# Editing a minibinder against transaldolase

The target was a transaldolase from Oceanospirillaceae, possibly a single domain of it: MEWLLDSADVKDWKRVSPTGLFSAVTTNPLLIQRAGLHCSIDIYKALLDQAMDLGFNHLQLQVFGDDWEAMAEKILSISDNTLVKIPANEKGFALATQLAVPERTTITGVYSVHLGAAAERLGAAYAAPYYARLAESNRDVEVILAGLRAACQNTKILVASLRSIDQFEHLVTLGHRCFTIPGALLNDLLSDEMTEAAIAQFEEAAKS

The starting design was a 71-residue minibinder: RRPRSLPVQAILFLIEAREVAEEDGDEARAEALLQQAREVADQVPKDDEAYDDAQEMAQELQDHIDEYFGR

Folding the sequences together gives this model.
Amino acid sequence: MEWLLDSADVKDWKRVSPTGLFSAVTTNPLLIQRAGLHCSIDIYKALLDQAMDLGFNHLQLQVFGDDWEAMAEKILSISDNTLVKIPANEKGFALATQLAVPERTTITGVYSVHLGAAAERLGAAYAAPYYARLAESNRDVEVILAGLRAACQNTKILVASLRSIDQFEHLVTLGHRCFTIPGALLNDLLSDEMTEAAIAQFEEAAKS
Amino acid sequence: RRPRSLPVQAILFLIEAREVAEEDGDEARAEALLQQAREVADQVPKDDEAYDDAQEMAQELQDHIDEYFGR
């Protein structure tokens, strides 16, 4: 079971770091914008510094701008602990091949079985499907995920775009073991009302 | 280990200032951290593209803090 945190907000990172439940952090340009930051290599360096200070194993950073190759090389040079996120299209697959560091590559924006098969063919460490985005589309998310499970024998299916704990539990039931979890789900993920009720009874009984 | 560049130092102050404002509700401490970010950002060479980015993020954070505390 592998949990990553899908957030560019360092307060979320500081919240979960003490639990030991999250091995790494994933970001994207939209999450960085929501955190009040601008996409730049200097921002990526600052975020990596924080991720390492908090004990995460790696930080995933997405290519952007007019020159994805130059950006990917800069991302990888920040530290041995960065992974590059590359969009799942022809330009991205050519870039991943040219970089030749499949163990440090996440193929992101995977909405179809054939894009996941491409990620597996390239030996990428992760392929990231967007579950709730697919579920909200006219595509059959369950058929697509079944195809991804069949295609991705070595590439980890890093399930992104979770909207609820019910979706997380459903995917666990189907055999998914690798997730990047948004900060918005942390309260629901890390608690249960029956557990809290039992704790309150235990604390009342322990009073002297 | 590796010394942090001036743009990275300024950004780290901005990240902390935003956290202190939003999590701790400590306006005075958030303003002090923002001031530290501005001081470091002013030292970035003006011909470095990081200069303008740091100045813009500092002003955006100032506006956010002012709004957050009911300016």
């Amino acid at each position: 079971m592998e949990w990553l945190l899908d957030s560019a907000d360092v307060k979320d990172w500081k919240r979960v770091s003490p639990t030991g439940l999250f091995s790494a952090v994933t970001t994207n340009p939209l999450l960085i914008q929501r955190a009040g930051l601008h996409c730049s290599i200097d921002i990526y360096k600052a975020l990596l510094d924080q991720a390492m200070d908090l004990g995460f194993n790696h930080l995933q950073l997405q290519v952007f701008g007019d020159d994805w190759e130059a950006m990917a090389e800069k991302i990888l040079s920040i530290s041995d602990n960065t992974l590059v996120k590359i969009p799942a299209n022809e330009k991205g697959f050519a870039l991943a091949t040219q970089l030749a560091v499949p163990e440090r590559t996440t193929i992101t924006g995977v909405y179809s079985v054939h894009l996941g098969a491409a990620a597996e063919r390239l030996g990428a460490a992760y392929a990231a499907p967007y579950y709730a985005r697919l579920a909200e589309s006219n595509r059959d998310v369950e058929v697509i995920l079944a195809g991804l499970r069949a295609a991705c024998q070595n590439t980890k299916i890093l399930v992104a775009s979770l909207r609820s704990i019910d979706q997380f539990e459903h995917l666990v039931t189907l055999g998914h073991r690798c997730f990047t979890i948004p900060g918005a789900l942390l309260n629901d993920l890390l608690s249960d009302e029956m557990t809290e009720a039992a704790i309150a009874q235990f604390e009342e009984a322990a009073k002297s | 280990r590796r010394p942090r560049s001036l743009p990275v130092q300024a950004i780290l102050f901005l990240i902390e200032a935003r956290e202190v404002a939003e999590e701790d509700g400590d306006e005075a401490r958030a303003e002090a951290l923002l001031q530290q970010a501005r001081e470091v950002a002013d030292q970035v060479p003006k011909d470095d593209e990081a200069y303008d980015d740091a100045q813009e993020m500092a002003q955006e954070l100032q506006d956010h803090i002012d709004e957050y505390f009911g300016r």

The site on the target combined a nonpolar patch (Val10, Leu37, Ile43, Ala46) with an acidic side (Asp42, Asp49, Asp53), a basic side (Lys11, Lys14) and a loop carrying His38. The binder laid helix 1 across the patch, while helix 3 met the loop.

Structures and outcomes here were all computed, with no affinity measurements behind them. Each candidate was made from, and compared with, the working design, the best one so far.

## R4H

Predicted affinity increased with R4H, in the binder's opening loop. Arg4 had formed salt bridges with target Asp49 and Asp53, whereas His4 hydrogen-bonded to Asp49 and rested against it. A compact fit may have suited this spot better than a long, charged side chain. The edit was kept.

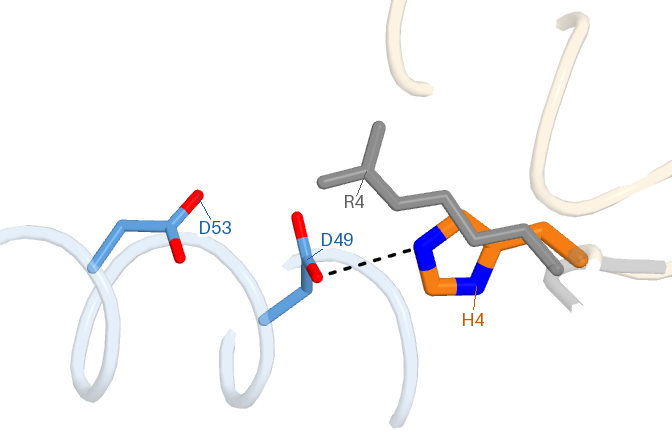
R4H beside target Asp49 and Asp53, with the old side chain gray, the new one orange and target residues blue. Only one of the repeated predictions is pictured each time, with dashes for its possible hydrogen bonds; the text counts only contacts that most of the models share.

## E23P, E56L, M57I and E60R

Together, E23P, E56L, M57I and E60R lowered predicted affinity sharply. Binder Met57 had touched target Leu37, His38 and Ile43, and binder Glu60 had hydrogen-bonded to that histidine, but this candidate could not be placed reliably. Proline may have disrupted helix 1, though no edit was isolated.

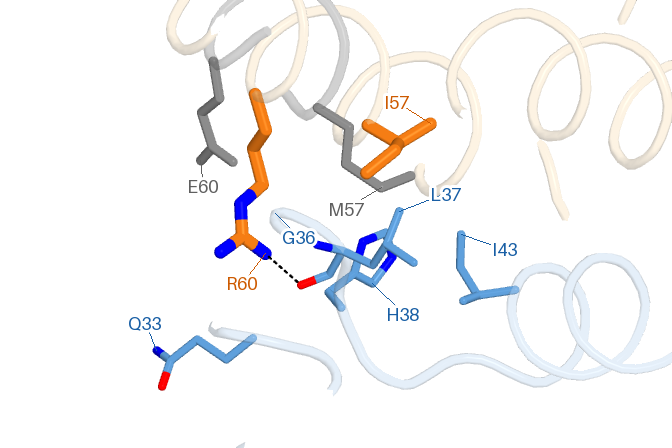
M57I and E60R with target Leu37, His38 and Ile43.

## E16D

With E16D, in helix 1, predicted affinity was much lower. Neither side chain held a steady target contact, yet the binder docked differently. The contacts did not explain this, although aspartate's poorer fit in helices is a possible cause.

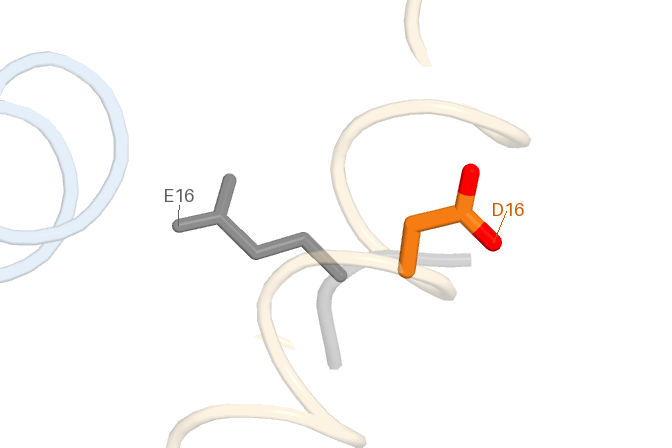
E16D, with the old binder overlaid on the new pose.

## E19V

E19V, also in helix 1, raised predicted affinity. The binder gave up a salt bridge to target Lys14, but valine still lay against that lysine and added contact with target Val10. Extending the nonpolar contact probably outweighed the lost charge pair. Val19 joined His4 in the working design.

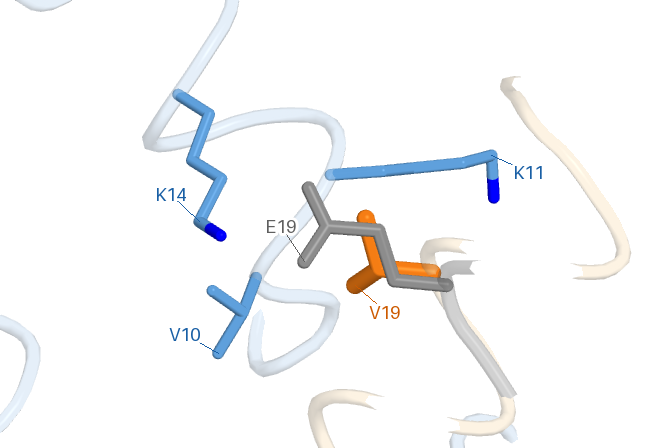
E19V with target Val10, Lys11 and Lys14.

## H4K, R18S, E22Y and M57R

A large decrease in predicted affinity followed H4K, R18S, E22Y and M57R. The binder changed pose, and none of the new side chains engaged the target consistently. Putting a charge where binder Met57 had met nonpolar residues was one plausible cause among several.

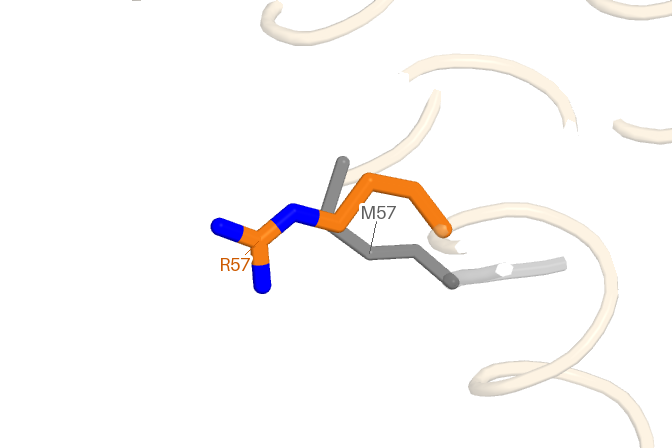
M57R, with the old binder superimposed on the new pose.

## R18L

Predicted affinity fell steeply with R18L, in helix 1. Binder Arg18 had only grazed target Arg34, Ala35 and Gly36, and leucine grazed just Ala35. Elsewhere, binder Pro7 lost target Asp42, and binder Met57 lost target Leu37 and His38, suggesting that arginine helped seat the wider interface.

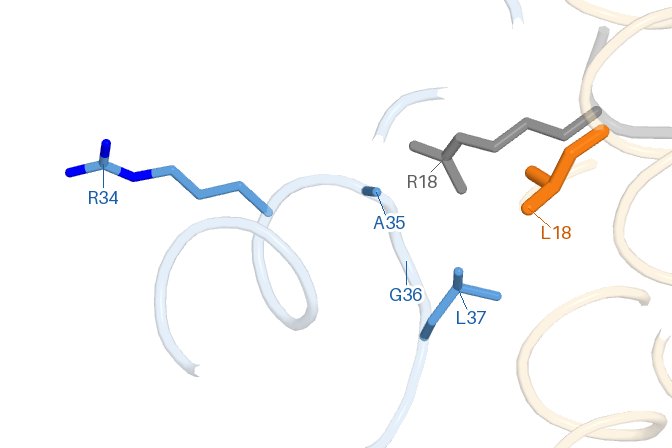
R18L with target Arg34, Ala35, Gly36 and Leu37.

## D53S

D53S, in the binder's helix 3, left predicted affinity about the same. Aspartate and serine each only brushed target His38, so little seemed to depend on either. The working design stayed as it was.

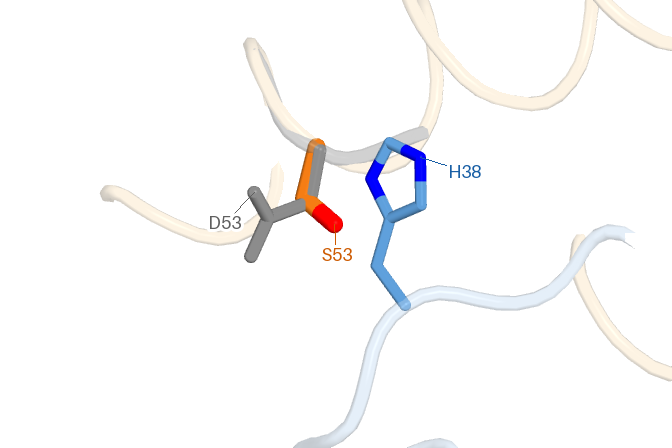
D53S with target His38.

## R18M

Predicted affinity was lower with R18M. Methionine replaced arginine's glancing contacts with packing against target Leu37, but binder Met57 lost its own contact there. The new interaction apparently came at the expense of an existing one.

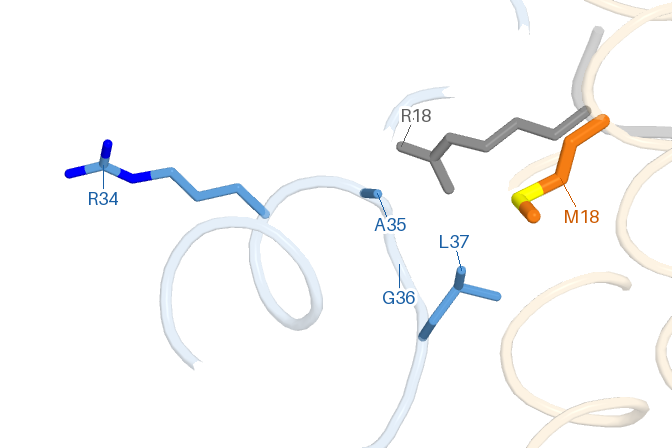
R18M with target Arg34, Ala35, Gly36 and Leu37.

## E23K

The charge reversal E23K, in helix 1, made no appreciable difference to predicted affinity. Lysine lay against target Lys11, which glutamate had scarcely reached in the working design. Charge seemed to matter little here, and the candidate was set aside.

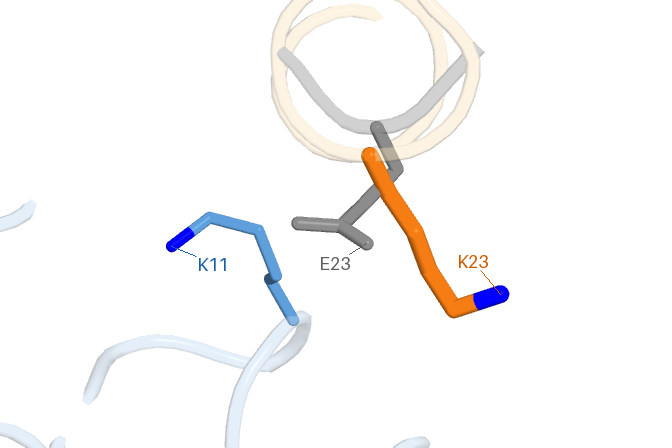
E23K with target Lys11.

## E23W

Predicted affinity held roughly steady with E23W. Tryptophan turned a faint contact with target Lys11 into packing against both Lys11 and Arg15. Covering these flexible, charged side chains may have offered little, and the edit was not kept.

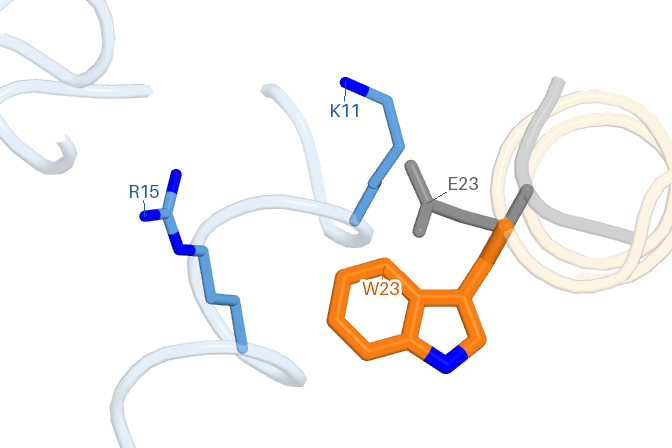
E23W with target Lys11 and Arg15.

## H4R, V19E, E56A and E60G

The candidate carrying H4R, V19E, E56A and E60G had far lower predicted affinity. It reversed both accepted edits, restoring salt bridges to target Asp49 and Lys14 but giving up valine's contact with target Val10. Binder positions 56 and 60 also let go of target His38, while binder Val8 and Met57 lost target Asp42 and Leu37, respectively. The decrease could not be assigned to one edit.

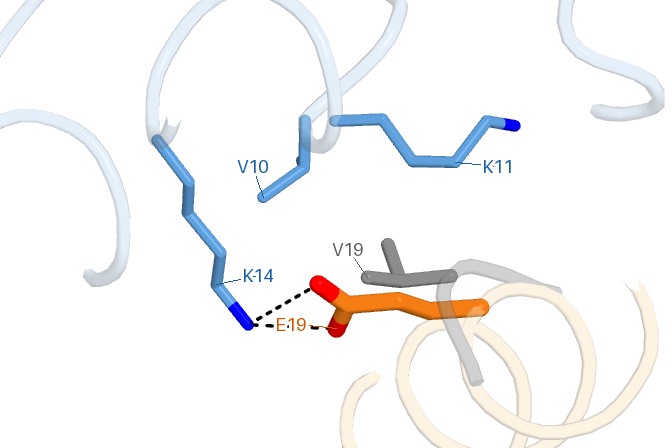
V19E with target Val10, Lys11 and Lys14.

## R18F

R18F greatly decreased predicted affinity. Of the target residues arginine had skimmed, the ring reached only Gly36, and binder Met57 again lost target Leu37. Aromatic bulk appeared to be no substitute for a flexible, charged side chain.

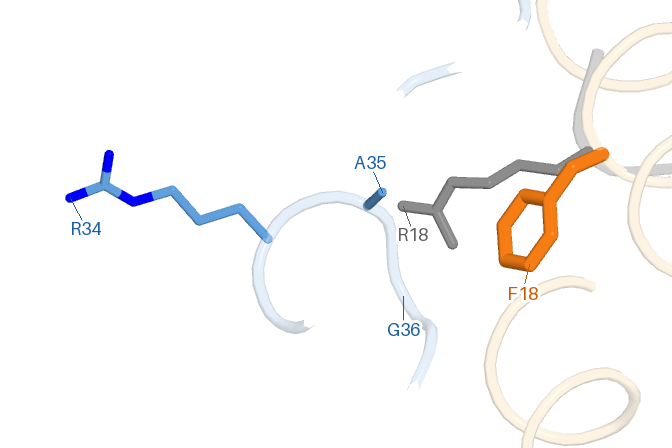
R18F with target Arg34, Ala35 and Gly36.

## L12V

After L12V, in helix 1, predicted affinity was much lower. Binder Leu12 had spanned target Ala46 and Gln50, while valine reached only Ala46. The position probably needed leucine's length, and valine's branching near the backbone is also less favorable in a helix.

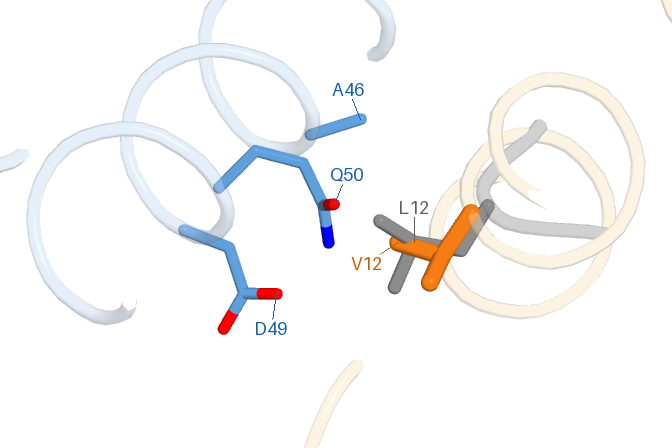
L12V with target Ala46, Asp49 and Gln50.

## V8E, V19E, M57L and E60N

Combining V8E, V19E, M57L and E60N cut predicted affinity heavily, and no dependable pose emerged. Binder Val8 had sat against target Asp42, Lys45 and Ala46, so glutamate there may have been crowded or repelled by the aspartate. The other edits also altered interface residues, leaving the cause unresolved.

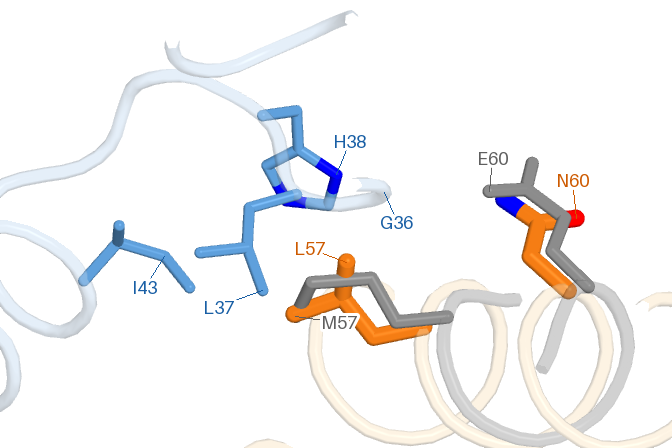
M57L and E60N with target Gly36, Leu37, His38 and Ile43.

## I15M

Predicted affinity decreased with I15M, in the middle of helix 1. Isoleucine had nestled against target Val10 and Leu37, whereas methionine turned toward target Ala46 and Leu47. Both side chains are nonpolar, so shape and direction likely made the difference.

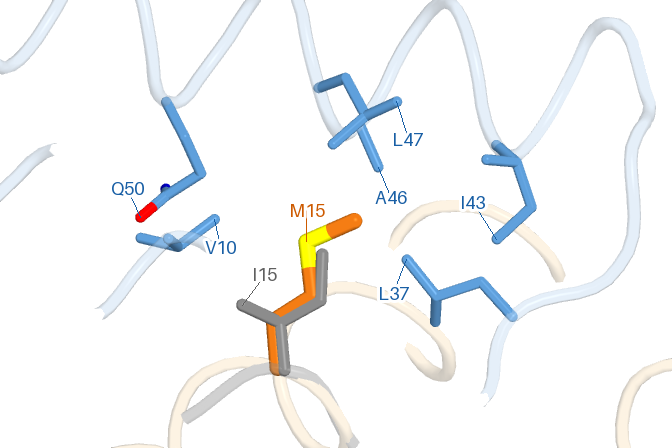
I15M with target Val10, Leu37, Ala46 and Leu47.

## R18I

R18I gave far lower predicted affinity. Isoleucine only skimmed target Lys11 and Ala35, and binder Met57 lost target Leu37. That loss accompanied every nonpolar replacement of binder Arg18, which suggested an indirect role for arginine that its own faint contacts did not reveal.

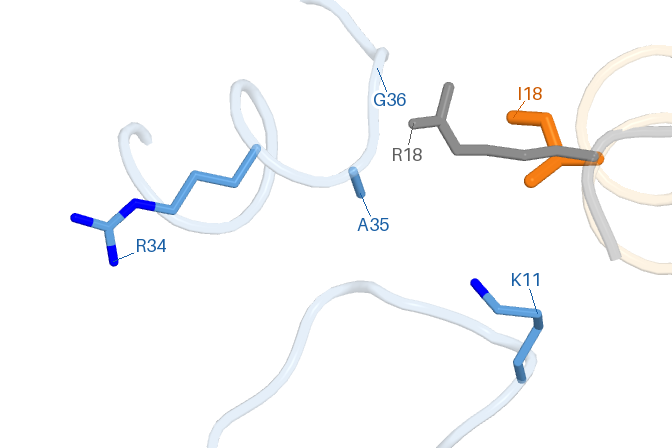
R18I with target Lys11, Arg34, Ala35 and Gly36.

## E23K, D48H, A50S and D53S

Predicted affinity was higher with E23K, D48H, A50S and D53S. In helix 3, binder Ser50 hydrogen-bonded to target Asp42, which alanine had hardly touched. Binder His48, in the preceding loop, brushed the same residue, where aspartate had made no lasting contact. Binder Lys23 lay against target Lys11, and binder Ser53 grazed target His38.

E23K and D53S had each been neutral alone, so the gain may have come from the new hydrogen bond and less negative charge near target Asp42, though neither was tested separately. All four edits entered the working design.

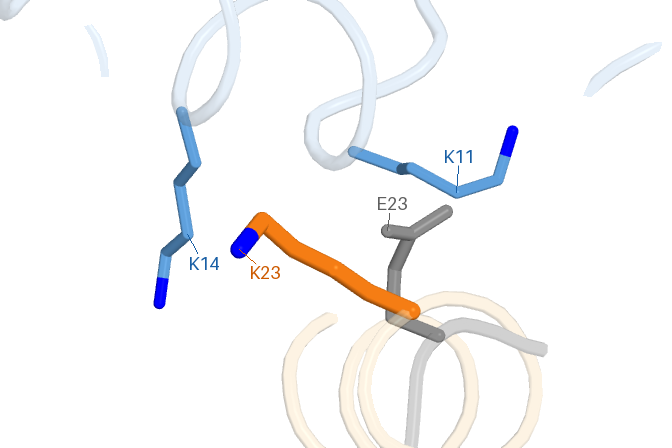
E23K with target Lys11 and Lys14.

## S5D, R18P, V19M and E56K

With S5D, R18P, V19M and E56K, predicted affinity dropped sharply, and the binder had no reliable placement. Binder Ser5 had been close to target Asp42, so aspartate risked repulsion, while proline could have distorted helix 1. Replacing binder Val19 and Glu56 may also have disturbed packing at target Val10 and His38.

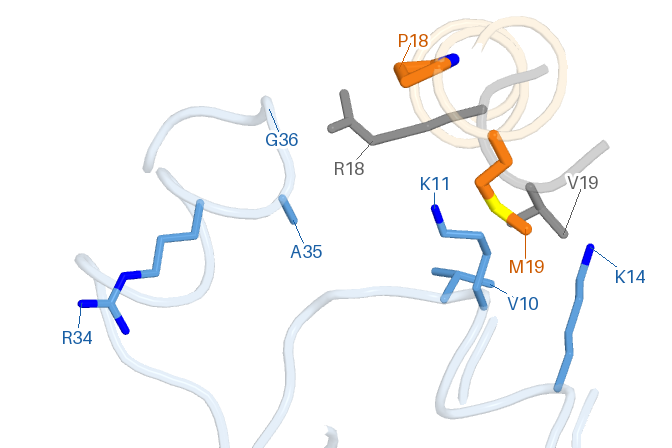
V19M and R18P with target Val10, Lys11, Lys14, Arg34, Ala35 and Gly36.

## The final design

The best design carried R4H, E19V, E23K, D48H, A50S and D53S: RRPHSLPVQAILFLIEARVVAEKDGDEARAEALLQQAREVADQVPKDHESYDSAQEMAQELQDHIDEYFGR

Its predicted affinity was far higher than that of the start, and its interface was modelled with confidence. In that model, two unedited binder residues also formed salt bridges: Arg1 with target Asp49 and Asp53, and Glu16 with target Lys14.

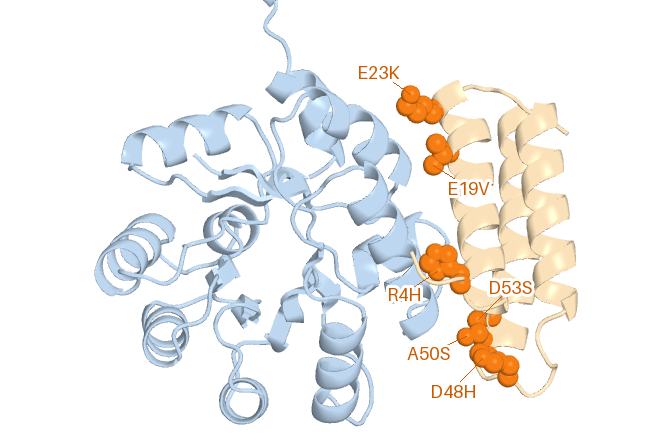
The final complex, with the target pale blue, the binder pale orange and side chains that differ from the start as orange spheres.

## What this target wants from a binder

The predictions favored a closely fitted nonpolar face on binder helix 1, made of Pro7, Val8, Ile11, Leu12, Ile15 and Val19. Leucine's reach was preferred to valine at 12, branched isoleucine to methionine at 15, and small, nonpolar valine to glutamate at 19. On helix 3, binder Met57 covered target Leu37, His38 and Ile43.

Around that core, the favored design offered polar partners: binder His4 for target Asp49, binder Ser50 for target Asp42, and binder Glu56 and Glu60 for target His38. Among these, only His4 was tested alone. Binder positions 23 and 53 tolerated the single edits tried.

The predictions argued against shortening binder Glu16 or making binder Arg18 nonpolar, however peripheral those residues looked. Less directly, through combined edits, they also disfavored new prolines in helix 1, charges at binder positions 8 and 57, and stripping away the side chains that met target His38.